R139 is the residue to look at first on this target. It is a positively charged loop residue beside a helix that carries the acids E141, E142 and E145, so a binder side chain arriving here meets both signs of charge at once. Next to it runs a strand, K48 to E54, whose side chains alternate between charged, aromatic and greasy. What should a small protein place against such a surface?

The target is an L,D-transpeptidase from Lentisphaerota, perhaps a single domain of it; enzymes of this family crosslink the peptidoglycan of bacterial cell walls. Every verdict and every contact below is a structure prediction model's opinion of the interface, and none was measured at the bench.

Target sequence: MMALQRVNELSKTSSTIHPGDSLLYFEGTWSIKVSKSQFCLNLYFNDKLYRVYEVGVGRQDRTPSGTFEISTKSMRPSWSPPGREPLPYGHPENIIGTRWLGLRAIEGTDTSIKGYGIHGTIEPESVGTPSSAGCIRLRNEEVEELFDFIPEPSQAKVRVTIVE

The binder is a 79-residue minibinder that meets the target mainly through its first and last helices, helix 1 and helix 4. Each mutant is compared with the parent, the best design so far, and replaces it only if it is predicted to be better. The first parent is the starting design.

Starting binder sequence: MTLLERLSLLAHRLIRASPKKKKRLVATLTRRVKKNSSNKKFLRKFFKRIRAMKKAKSKSKAARAAAQEIMFVLIKHFN

Problem: Is the L4F mutant a stronger or weaker binder than the parent?

Solution: Much weaker, by prediction. Position 4 is near the start of the binder's helix 1, where L4 packs against L49 of the target. With F4 the model no longer settles on a reliable placement for the binder, so there is no new contact to read. Both side chains are greasy, so lost hydrophobicity is an unlikely cause; the larger, flat ring may simply fit poorly where leucine sat. The parent keeps L4.

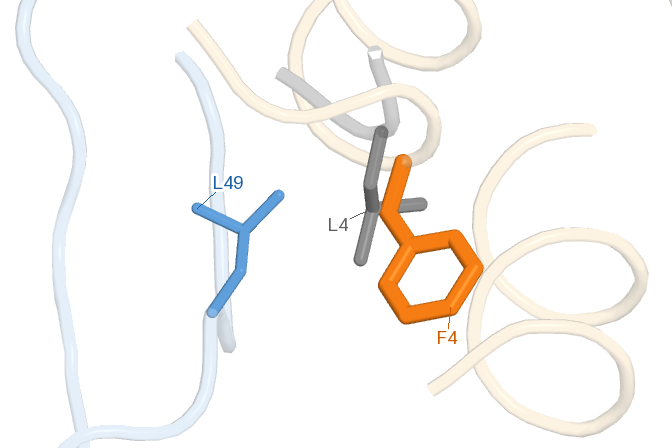
Close-up of the L4F mutation beside the target's L49, with the old side chain in gray, the new one in orange and the target residue in blue. These views use one predicted model apiece and draw its polar contacts as dashes; the description keeps to bonds found in a majority of the models.

Problem: My colleague thinks the R13I mutant binds the target more poorly than the parent. Is that true?

Solution: Yes, your colleague's view matches the prediction: the mutant is expected to be weaker. In the parent, R13 on helix 1 forms a salt bridge with the target's E54 and hydrogen-bonds to the backbone of Q38. I13 does neither, and only grazes E54. An uncharged side chain cannot replace a salt bridge, which probably accounts for some of the loss. A separate salt bridge, from the binder's K59 to the target's E125, also disappears. The parent keeps R13.

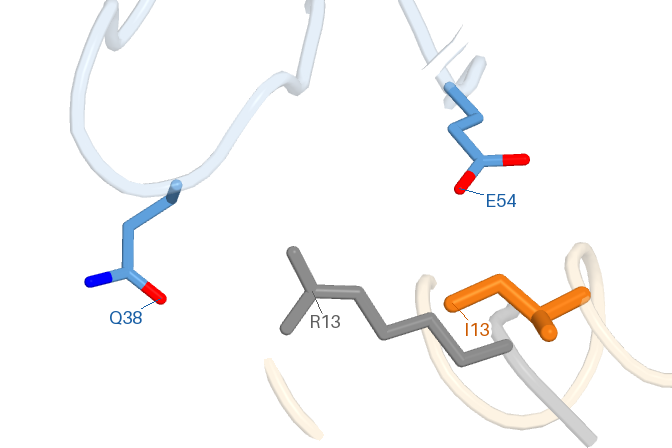
Close-up of the R13I mutation with the target's Q38 and E54.

Problem: Is the effect of H12N on affinity positive, negative or null?

Solution: Positive, in the model's estimate. H12 sits on helix 1, packing on V52, Y53 and E54 of the target and hydrogen-bonding to E142. N12 keeps the bond to E142 and the packing on Y53, and adds hydrogen bonds to the backbone of V52 and E54. A small, polar amide seems well suited to a strand that offers its backbone. The gain comes even though the binder's K59 and R64 lose salt bridges to the target's acids E125 and E141. H12N is carried forward, so the parent now has N12.

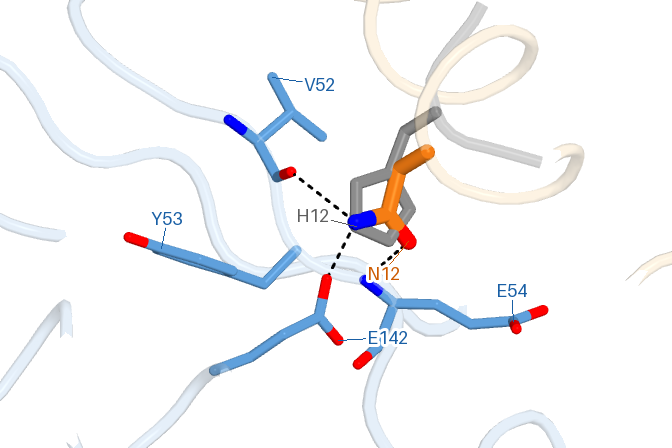
Close-up of the H12N mutation with the target's V52, Y53, E54 and E142.

Problem: Is the mutant carrying E5S, R16E and R64H together a stronger or weaker binder than the parent?

Solution: Much weaker, the model predicts. E5, on helix 1, packs on the target's N42 and L49 and hydrogen-bonds to Y44; the shorter S5 keeps only a hydrogen bond to N42. R16, farther along the same helix, lies close to R139, a like charge, and E16 turns that into a salt bridge. On helix 4, H64 packs on E141, which R64 hardly met. So two positions seem to gain contact while E5 loses it. The lost reach at position 5 may be what costs most, but the three mutations arrive together and none can be blamed alone. The parent is unchanged.

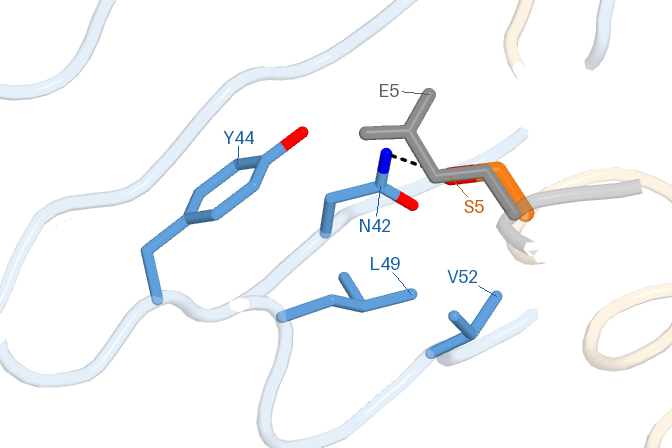
Close-up of the E5S mutation with the target's N42, Y44, L49 and V52.

Problem: A colleague believes the I75N mutant binds more poorly than the parent. What is your opinion?

Solution: No, the predicted binding is comparable. I75 is near the end of the binder's helix 4 and packs on the target's L49 and Y50. N75 gives up that greasy contact but hydrogen-bonds to the backbone of L49. One kind of contact may roughly pay for the other, even with some packing lost elsewhere, from N12 on Y53 and from M71 on R51. A tie does not displace the parent, which keeps I75.

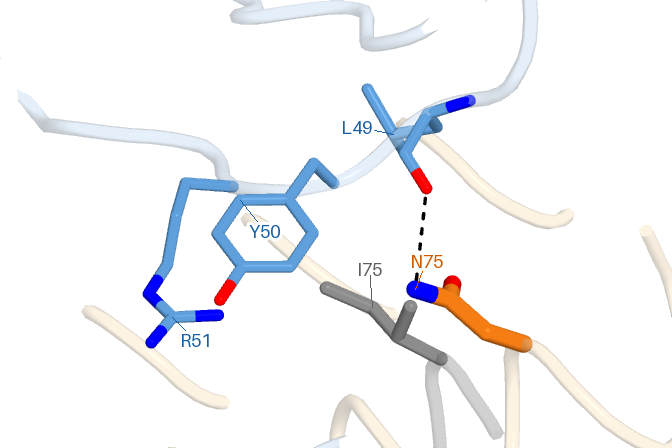
Close-up of the I75N mutation with the target's L49, Y50 and R51.

Problem: Is the effect of I15F on affinity positive, negative or null?

Solution: Negative, according to the prediction. Yet I15, on helix 1, only brushes the target's E142, and F15 has no lasting contact with the target at all. So little contact is lost that the interface does not explain the drop. The bulkier ring might disturb the binder's own packing, but the contacts cannot show that. The parent keeps I15.

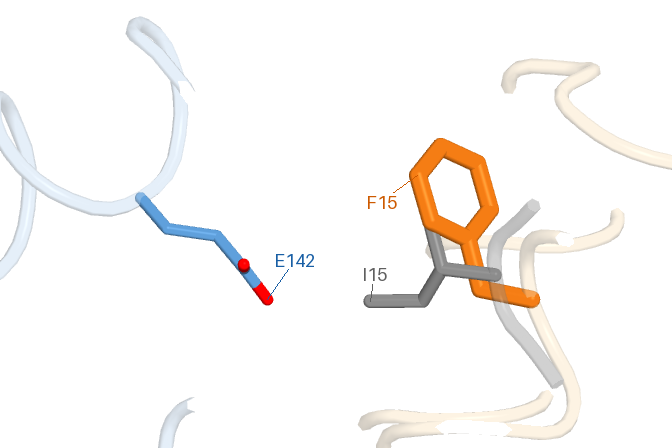
Close-up of the I15F mutation with the target's E142.

Problem: Is the mutant with R6T, R64E and I75F a stronger or weaker binder than the parent?

Solution: Much weaker, as modelled. The binder's R6, on helix 1, had only a glancing contact with the target's Q38, and T6 has none. On helix 4, E64 now sits near E141, so two negative charges face each other, which is plausibly unfavorable. F75, on the same helix, still packs on L49 and Y50 as I75 did. N12 also loses its packing on Y53 and its hydrogen bond to the backbone of E54. With three mutations at once, the damage cannot be assigned to any one of them. The parent stands.

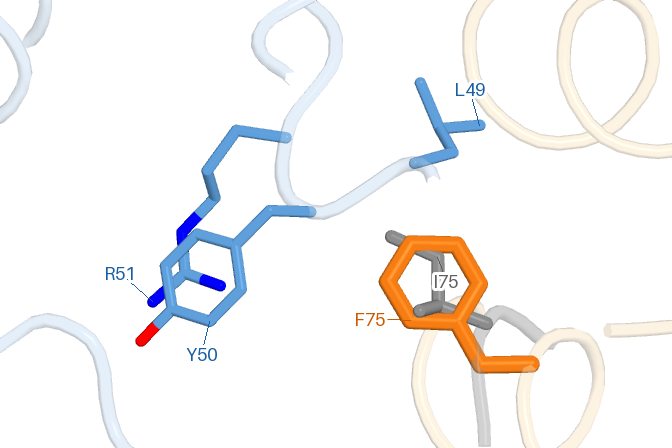
Close-up of the I75F mutation with the target's L49, Y50 and R51.

Problem: Is it true, as my colleague suspects, that the R13S mutant binds more poorly than the parent?

Solution: Yes, and the predicted loss is large. R13 holds the target's E54 in a salt bridge, while S13 has no steady contact with the target. The whole binder shifts in the model, and contacts made by E5 and N12 go with it. Serine is both short and uncharged, so it probably can neither reach E54 nor pair with it. R13 stays in the parent.

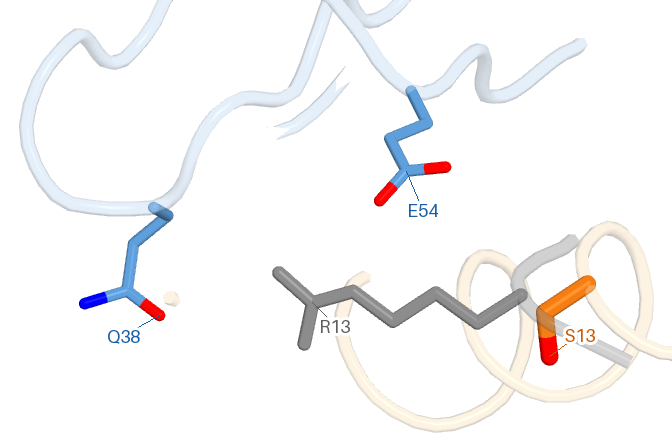
Close-up of the R13S mutation with the target's Q38 and E54.

Problem: Is the effect of R16Y on affinity positive, negative or null?

Solution: Positive, by prediction. In this parent R16 packs on the target's R139 although both are positively charged. Y16 still packs on R139, without the clash of charge, and also packs on and hydrogen-bonds to E142. A neutral aromatic side chain with a polar end appears to suit a spot shared by a base and an acid. N12 loses its hydrogen bond to the backbone of V52, but the mutant still comes out ahead. R16Y joins H12N in the parent.

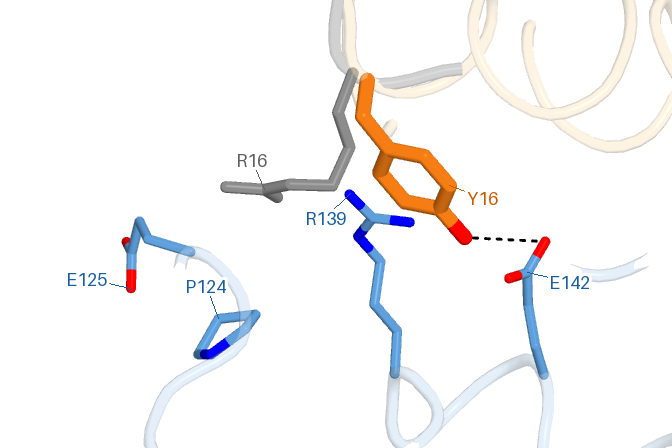
Close-up of the R16Y mutation with the target's P124, E125, R139 and E142.

Problem: Is the Q68S mutant a stronger or weaker binder than the parent?

Solution: Neither; the two are predicted to be about on par. Q68, on helix 4, packs on the target's R51 and hydrogen-bonds to E145. S68 is shorter and loses E145, but hydrogen-bonds to R51. Both side chains are polar and neutral, and one polar partner seems to serve about as well as the other. The parent keeps Q68.

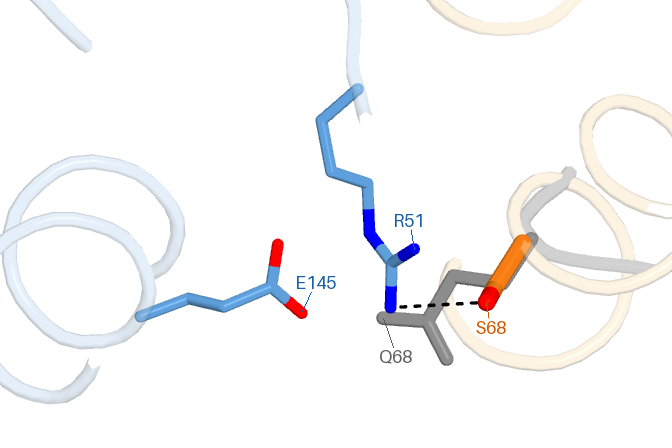
Close-up of the Q68S mutation with the target's R51 and E145.

Problem: My colleague expects the mutant with S8M, M71Q and I75A to bind more poorly than the parent. Do you agree?

Solution: No, it is predicted to bind more strongly. On helix 1, S8 packs only on the target's V52, while the longer, greasier M8 covers L49, R51 and V52. On helix 4, Q71 keeps the packing on R51 that M71 had and adds a hydrogen bond to the backbone of V52. A75 barely touches L10 and L49, less than I75 did. The binder's N79 now packs on K48 and hydrogen-bonds to the backbone of L49. The wider greasy cover from M8 may well help, but the mutations came as a set and their shares are unknown. All three are carried forward, so the parent now has M8, N12, Y16, Q71 and A75.

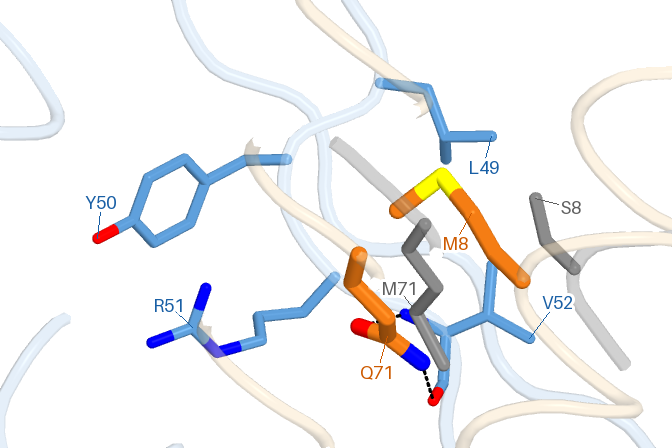
Close-up of the S8M and M71Q mutations with the target's L49, Y50, R51 and V52.

Problem: Is the effect of R13L on affinity positive, negative or null?

Solution: Null, or close to it, in the prediction. L13 loses the salt bridge to the target's E54 but still packs on it. In this parent, a side chain with some greasy bulk seems able to stand in for the charged one. The parent keeps R13.

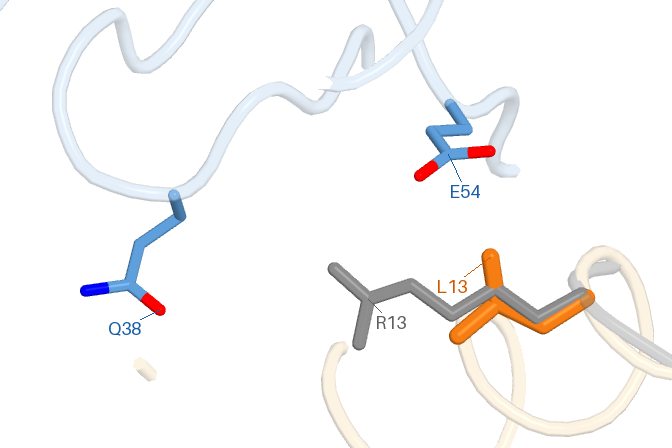
Close-up of the R13L mutation with the target's Q38 and E54.

Problem: Is the R13M mutant a stronger or weaker binder than the parent?

Solution: Neither; they are expected to bind about equally. M13 barely meets E54, and the salt bridge is gone. The binder's M1 does pick up packing on the target's C40, though whether that compensates is unclear. The E54 contact itself may matter less in this parent than it first appeared. R13 remains.

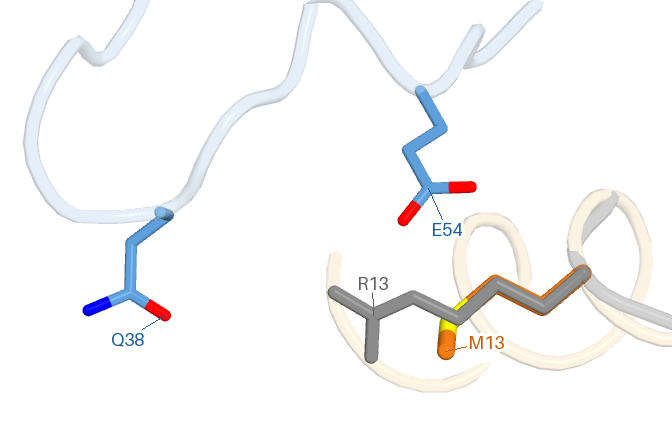
Close-up of the R13M mutation with the target's Q38 and E54.

Problem: A colleague says the Y16R mutant, which restores the starting residue, binds more poorly than the parent. Is that so?

Solution: No, the predicted binding is comparable. Y16 packs on R139 and E142 and hydrogen-bonds to E142. R16 again sits near the like charge of R139, but here it also forms salt bridges with E54 and E142, which it lacked when tyrosine first replaced it. Those acids probably offset the repulsion. The parent keeps Y16.

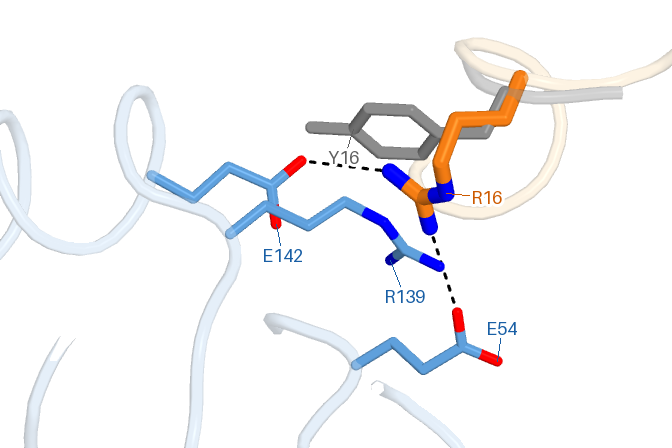
Close-up of the Y16R mutation with the target's E54, R139 and E142.

Problem: Is the effect of F72A on affinity positive, negative or null?

Solution: Null, or nearly so, by prediction. F72, on helix 4, packs on the target's R6 and E9, and A72 reaches neither. Since losing the ring costs so little, this contact with two charged residues probably adds little to the modelled binding. The parent keeps F72.

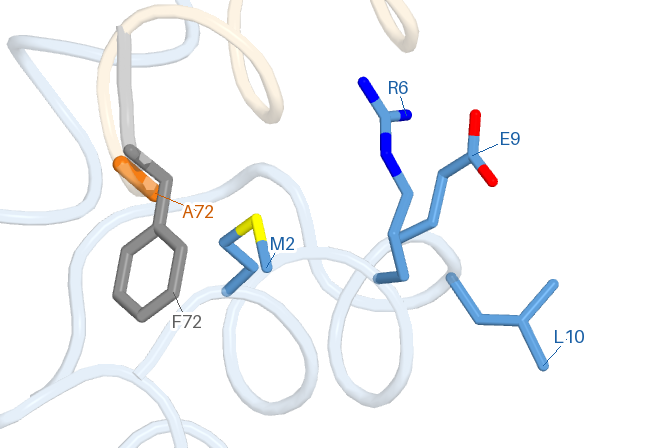
Close-up of the F72A mutation with the target's M2, R6, E9 and L10.

The best design is therefore the last parent: the starting binder with S8M, H12N, R16Y, M71Q and I75A. It is predicted to bind much more strongly than the start, and the model is confident of its interface.

Final binder sequence: MTLLERLMLLANRLIYASPKKKKRLVATLTRRVKKNSSNKKFLRKFFKRIRAMKKAKSKSKAARAAAQEIQFVLAKHFN

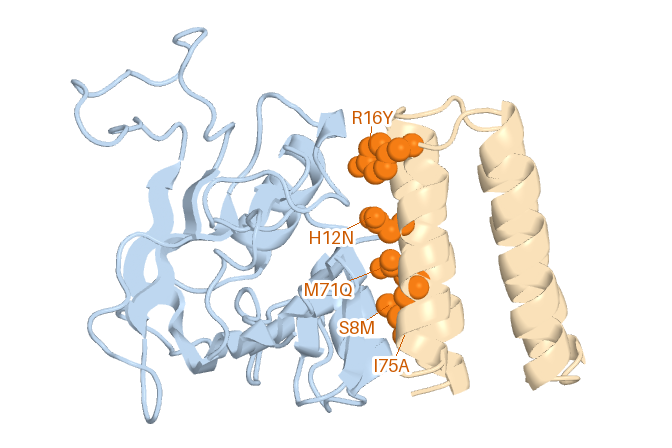
The whole final complex, with the target in pale blue, the binder in pale orange and the side chains that differ from the start as orange spheres.

What does this target want from a binder? The predictions favor a helix 1 that lays greasy side chains along the strand and polar ones where backbone or acids are exposed. Position 4 should stay leucine against L49, since phenylalanine there was the one change that lost the placement altogether. Position 8 probably wants a long, greasy side chain over L49, R51 and V52, though methionine was tested only alongside two other changes. Position 12 favors a small polar side chain such as asparagine, which can bond to the strand's backbone and to E142.

Position 16 must satisfy R139 and E142 together. Tyrosine does so, and arginine matches it in the latest parent, where it finds acids to pair with. Position 13 faces E54 and should not be cut down to serine. Arginine is a safe choice there; leucine and methionine are tolerated in the latest parent, while isoleucine looked worse in the first one.

On helix 4, glutamine at 71 is a reasonable partner for R51 and the backbone of V52, with its own share of the gain untested. Positions 68, 72 and 75 look forgiving: serine at 68, alanine at 72 and asparagine at 75 each changed little. Be wary of shortening E5 or placing a negative charge at 64 near E141, although both appeared only in mixed mutants that failed in prediction. And leave I15 alone, even though its contacts do not say why.